Shaping a minibinder against a DUF7508 protein

The target was a DUF7508 domain-containing protein from Actinomycetota.

Its sequence: MGIRLDKPWERLDSDSVSSLQAQLGVYQVADGDGNVLSVGYAGARHPFGIRSALEHEIRLHGKKATLFRYEFTSNYRSRWDELLMLHLHDHGQLPDHQRDEEGRVGRLSPN

The starting minibinder: SRAERERQQRMAKYAAVISEIEEIARAGLSEARARRELAPYVRTVKVLAPQDRELFELFRRRLRRMPGPVFELFRRMLRRALQ

Folding the sequences together gives this model.
């Protein structure tokens, strides 16, 4: 079993996001109750790394997206897969807009 | 140091650009679809280039050696964007 992203939640707002370093990495976004809305990564398509990716998440989820947490890593693709696999294991399904990834990460899941 | 850490981060971003474009190349897309998929990486390089000119030149040398039509297209797109 992989390592969960168990950092404390931070408030997802313009000030918090604008202060983030523009690095590659992975993240989770949640509503005010801590229900995860997205498990994502920031690769080279994001000129400002996780900052840019979180700005997109705010546009995607609107007012629901109130919490986030993250990890800087250059191994963002494998770490993203790990976080998706753990989410699928823990909750039985991925976040609604990411359900098409279940086939792929379900094959990674151990017993 | 902070300066070394920031340079390492930029190096990682340039490496990610190459790696992700290699994935696009393997997808076998038409030129029109490849151009659309490549546009974000042009923007990333435009953001990175003024931050460290020496590192950008190293990236350009590496990019010049990358084979195949997708990298040729990317080089053309990047050249146009930086004029």
């Amino acid at each position: 079993m992989g390592i969960r992203l168990d950092k404390p939640w931070e408030r997802l707002d313009s000030d918090s996001v604008s202060s983030l370093q523009a690095q590659l990495g992975v993240y989770q976004v949640a509503d005010g109750d801590g229900n995860v809305l997205s498990v994502g990564y920031a690769g080279a398509r994001h000129p400002f790394g996780i900052r840019s990716a979180l700005e997109h998440e705010i546009r995607l989820h609107g007012k629901k997206a109130t919490l986030f947490r993250y990890e800087f890593t250059s191994n963002y693709r494998s770490r993203w897969d790990e976080l998706l696999m753990l989410h699928l294991h823990d909750h039985g399904q991925l976040p609604d807009h990411q359900r098409d990834e279940e086939g792929r990460v379900g094959r990674l899941s151990p017993n | 140091s902070r300066a070394e850490r920031e340079r390492q981060q930029r190096m990682a971003k340039y490496a990610a650009v190459i790696s992700e474009i290699e994935e696009i190349a393997r997808a076998g897309l038409s030129e029109a679809r490849a151009r659309r998929e490549l546009a974000p990486y042009v923007r990333t390089v435009k953001v990175l280039a003024p931050q460290d000119r020496e590192l950008f030149e190293l990236f350009r040398r590496r990019l010049r050696r990358m084979p195949g039509p997708v990298f040729e297209l990317f080089r053309r797109m990047l050249r146009r964007a930086l004029q």

Every structure here was predicted, and every change in binding was computed from those structures rather than measured.

The first swap in the binder, V17H, appeared strongly detrimental to predicted binding. In helix 1, valine had rested against the target's A44. Histidine did too, but the binder's E37 lost its bonds to the target's R45, so the larger, polar ring may have disturbed the fit. The starting design remained the template, the best design so far.

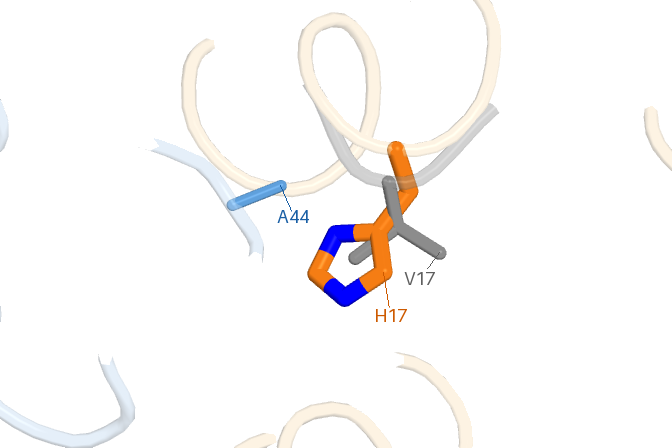
V17H beside target A44, with the old side chain gray, the new one orange and the target blue. Dashes in these pictures mark polar contacts in a single prediction; the description keeps to bonds found in a majority of the models.

For Q9I+K13T+I24L, all in helix 1, the computation gave tighter binding. I9 still lay against the target's Q23, without glutamine's hydrogen bond, and T13 gave up lysine's bond to the backbone of target A22. The binder's new L24 reached target V105, and in the shifted pose its A16, E20 and Q51 gained packing against target A44, Y76 and F48, respectively. Perhaps that outweighed the lost bonds. This variant became the template.

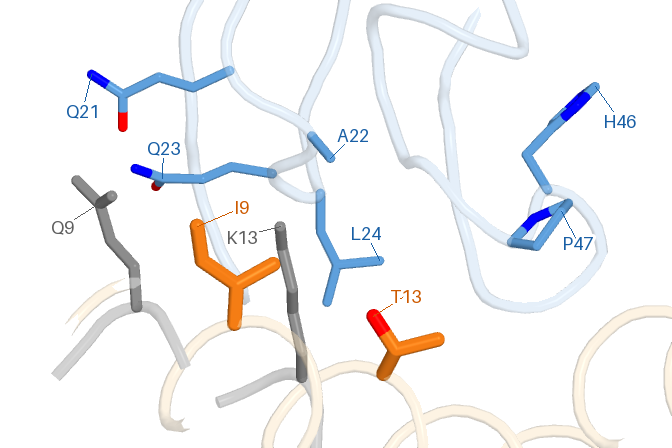
K13T and Q9I with target Q21 to L24, H46 and P47.

Against the target, R36A made for an essentially unchanged binder in the model. Neither side chain at this helix 2 position held a lasting contact, and the binder's Q51 left target F48 at no evident cost. The swap was not kept.

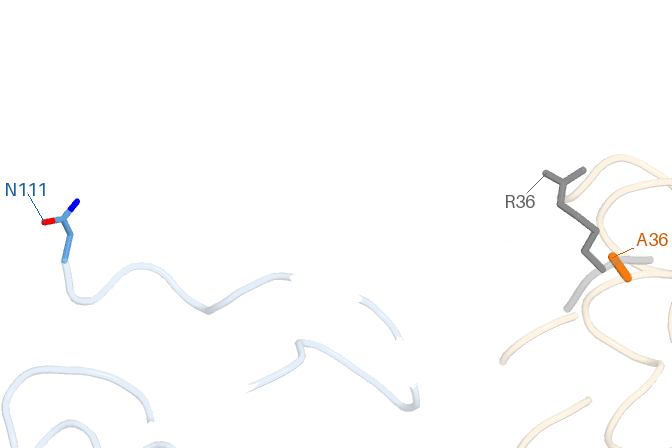
R36A with target N111.

The binder bearing S30V was predicted to stick about as well as the template. This loop serine had only grazed the target's P110, and valine found no steady partner, so little seemed to be at stake. Serine stayed.

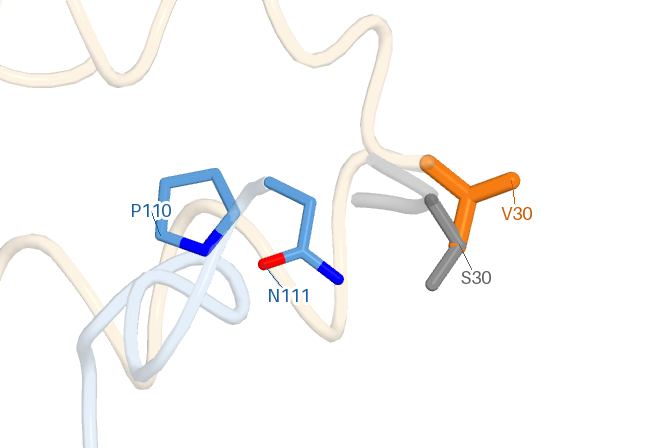
S30V with target P110 and N111.

L24I+Y41M+V47L appeared very harmful to modelled binding and was dropped. Each swap shed a target contact: V105 for position 24 and, in helix 2, R45 for position 41 and F48 for position 47. The binder's E20 gained a salt bridge to target R77 but lost its hydrogen bond to the backbone of A44, while binder E37 came near the like-charged target E102. The blame could not be assigned to one swap.

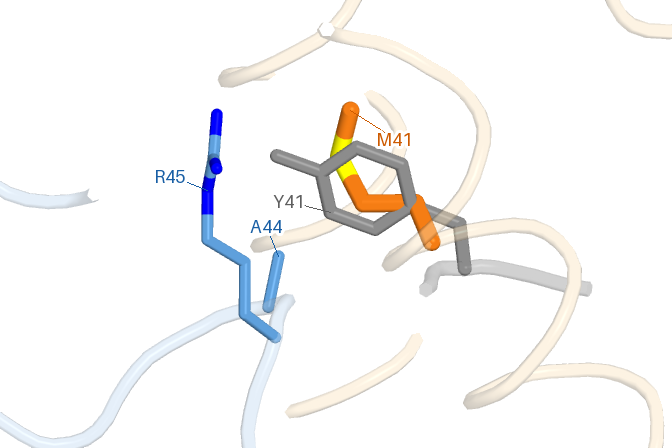
Y41M with target A44 and R45.

Computed binding for V17F was far weaker. Phenylalanine still met the target's A44, but the binder's neighbouring A16 no longer did, and a new hydrogen bond from binder T44 to the backbone of target R45 did not compensate. As with histidine, a ring was probably too bulky here, and the template kept valine.

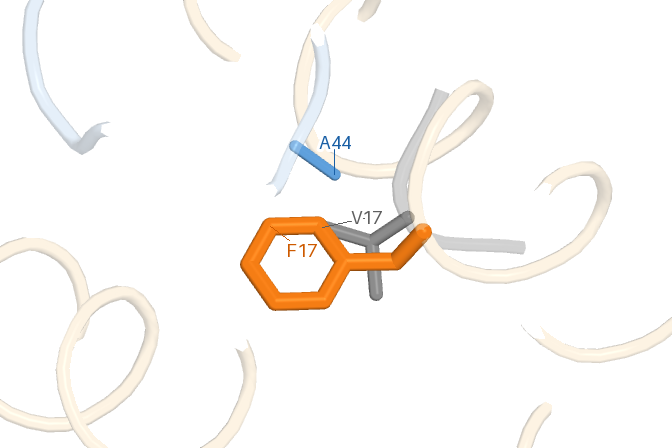
V17F beside target A44.

A12Y+A27Q+E37Q made for a worse binder in the prediction and was set aside. In helix 1, tyrosine merely brushed target L24, as alanine had, and Q27 lost a faint contact with target V105. In helix 2, Q37 replaced a salt bridge to target R45 with a neutral hydrogen bond. The pose also moved, and the contacts did not single out a cause.

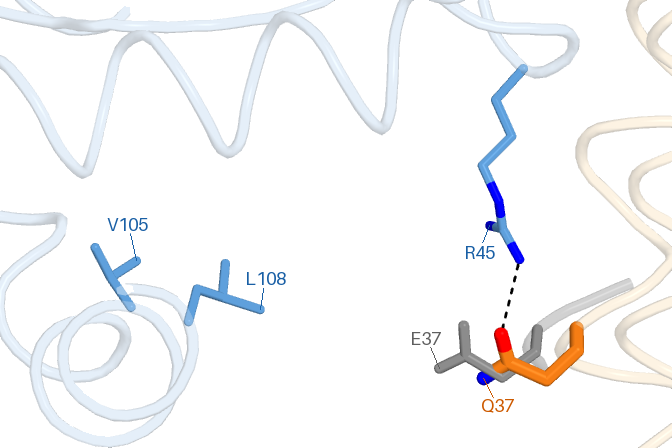
E37Q with target R45, V105 and L108.

The variant bearing R5V+I9K+S30N was expected to hold the target less well than the template. K9 stayed against target Q23 and added a hydrogen bond to Q21, while positions 5 and 30 lost glancing contacts. The binder shifted, and its Q51 came away from target F48. An exposed hydrogen bond competes with water, which may be why the new one did not save the variant. The template stood.

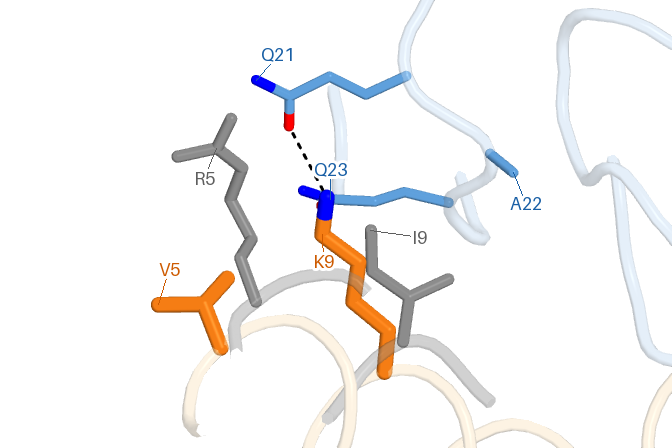
I9K and R5V with target Q21, A22 and Q23.

E20T appeared severely detrimental to predicted binding. From helix 1, glutamate had hydrogen-bonded to the target's Y76 and the backbone of A44, while lying against both residues. With threonine, the binder could not be placed reliably. A short, neutral side chain presumably could not span those two partners, so E20 was retained.

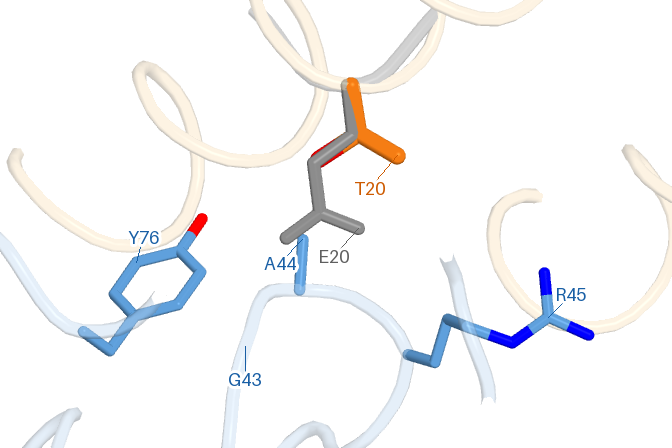
E20T, laid onto the template's pose, with target G43, A44, R45 and Y76.

For Y41I, computed binding was tighter. The binder's tyrosine had leaned on target A44 and R45, whereas isoleucine touched only A44. As the binder resettled, its T44 gained packing against A44 and a hydrogen bond to the backbone of R45, and its A16 moved from target A44 to target L24. The compact, branched side chain may have let helix 2 seat better. This variant became the template.

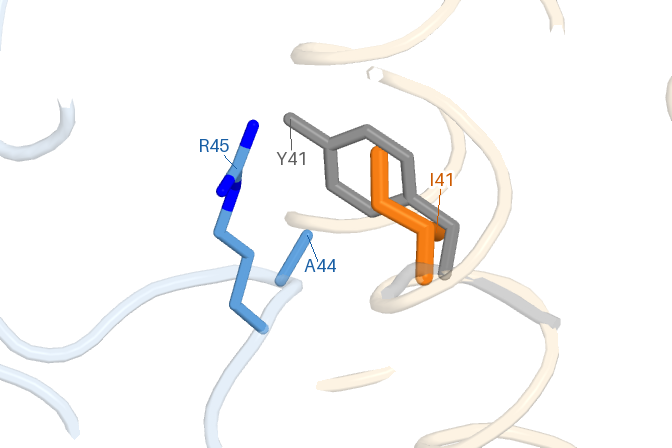
Y41I with target A44 and R45.

Against the target, T13A+V17F+E37R made for a far worse binder in the model, with no trustworthy pose. In the template, T13 had made only faint contacts, V17 had met target A44, and E37 had formed salt bridges with target R45 and R107. Arginine might have repelled those positive charges, but V17F had already fared badly alone and could have been enough. None was kept.

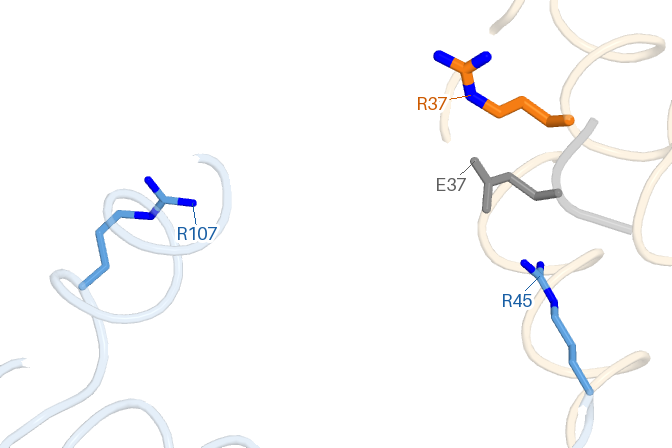
E37R with target R45 and R107.

The binder bearing I9T+V47F+L48V was predicted to stick much less well than the template, and was discarded. T9 added a hydrogen bond to the backbone of target A22, the new F47 still met target P47 and F48, and V48 still met P47. Elsewhere, binder A16 left target L24 and binder Q51 left target F48. These modest changes hardly explained so large a drop, though crowding at binder position 47 was one possibility.

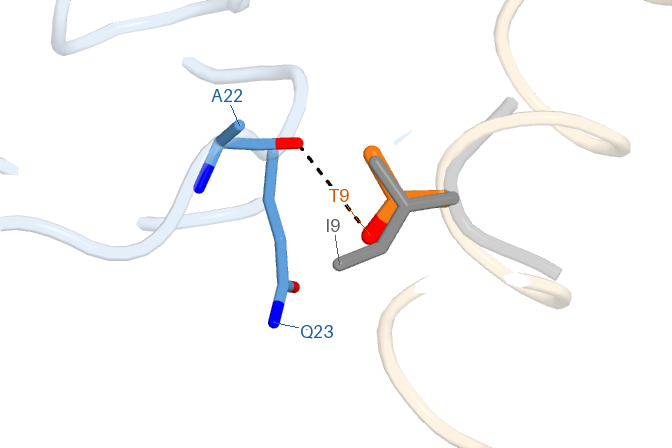
I9T with target A22 and Q23.

E37M+L48R+Q51G, all in helix 2, appeared beneficial to predicted binding. M37 gave up the salt bridges to target R45 and R107, and G51 lost contact with target F48. Where leucine had simply rested on target P47, however, R48 hydrogen-bonded to that residue's backbone and lay against F48. Arginine could plausibly do both because it carries hydrogen-bond donors on a long stem. All three swaps entered the template.

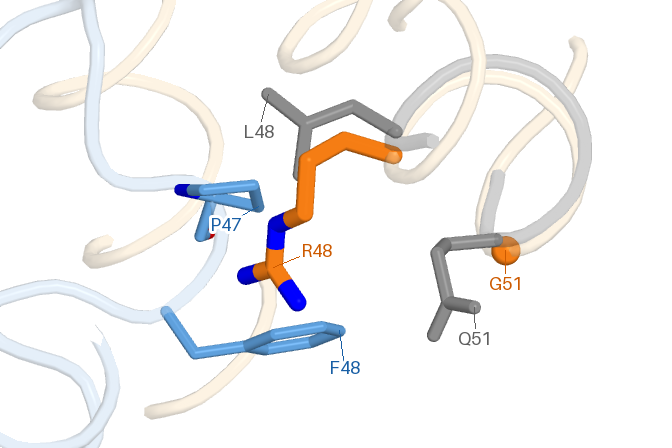
L48R and Q51G with target P47 and F48.

The computation for R5H+E20Q+R48Q gave far weaker binding and no dependable pose. R5 had only skimmed target Q21, but E20 had bonded to target A44 and Y76, and R48 to target P47. Glutamine kept glutamate's length without its charge, hinting that charge mattered at position 20, although the accompanying swaps left that uncertain. The template was unchanged.

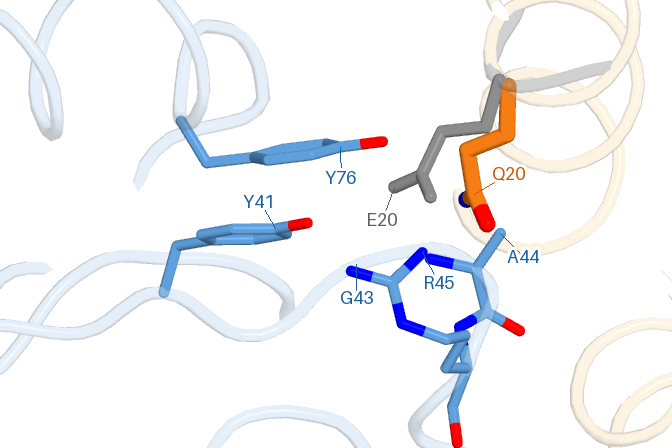
E20Q, laid onto the template's pose, with target Y41, G43, A44, R45 and Y76.

M37E made for much the same binder in the prediction. Glutamate restored a salt bridge to target R45, where methionine had no lasting contact, yet brought no clear benefit. That suggested the earlier gain had come from L48R, Q51G or both. Methionine stayed.

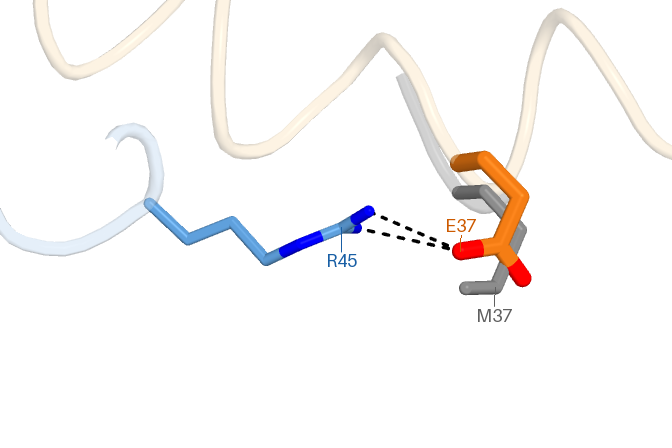
M37E with target R45.

The variant bearing V47R was expected to stick far worse than the template. Valine had nestled against the target's P47 and F48, and with arginine the model found no convincing placement. A long, charged side chain probably suited that spot between nonpolar rings poorly, and valine was kept.

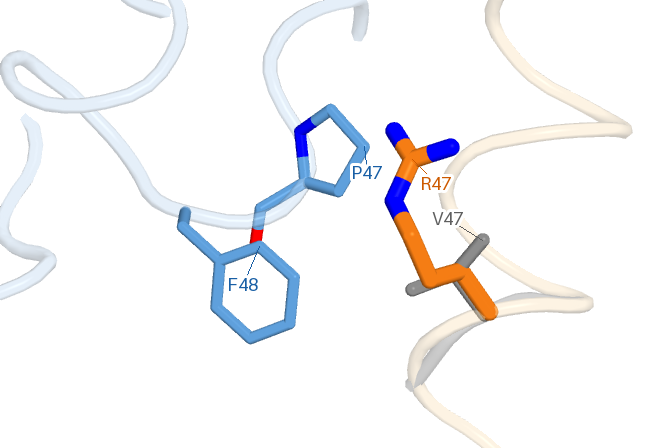
V47R, laid onto the template's pose, with target P47 and F48.

The best design overall therefore carried Q9I+K13T+I24L+E37M+Y41I+L48R+Q51G. It was predicted to bind far better than the start, with a confidently modelled interface.

Its sequence: SRAERERQIRMATYAAVISEIEELARAGLSEARARRMLAPIVRTVKVRAPGDRELFELFRRRLRRMPGPVFELFRRMLRRALQ

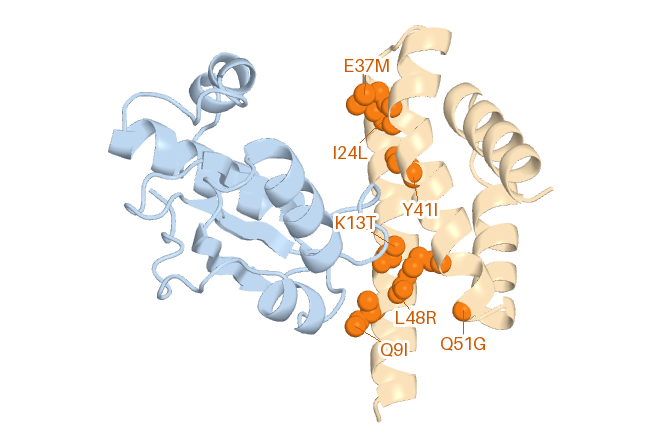
The whole final complex, with the target pale blue, the binder pale orange and the side chains that differ from the start as orange spheres.

So what did this target want? The predictions favored two helices gathered around its loop from A44 to F48. In binder helix 1, they favored glutamate at 20, bridging target Y76 and the backbone of A44, and a small, nonpolar valine at 17. Around these, I9 lay against target A22 and Q23, A16 met target L24 and Y76, and E23 paired with target R77, though positions 16 and 23 were never varied.

In helix 2, the predictions favored compact hydrophobic side chains: isoleucine at 41 against target A44, and valine at 47 against target P47 and F48. The binder's P40 and T44, also never varied, supplied packing against target R45 and a hydrogen bond to the backbone of A44, respectively. Arginine at 48 offered both packing and a backbone bond, although its benefit was never isolated.

The predictions argued against rings at binder position 17, a short neutral residue at 20, and arginine, or probably any larger side chain, at 47. They were largely indifferent to the swaps S30V and R36A and to the salt bridge from 37. On the whole, they favored a close fit and hydrogen bonds to that target loop's backbone over extra polar contacts at the edges.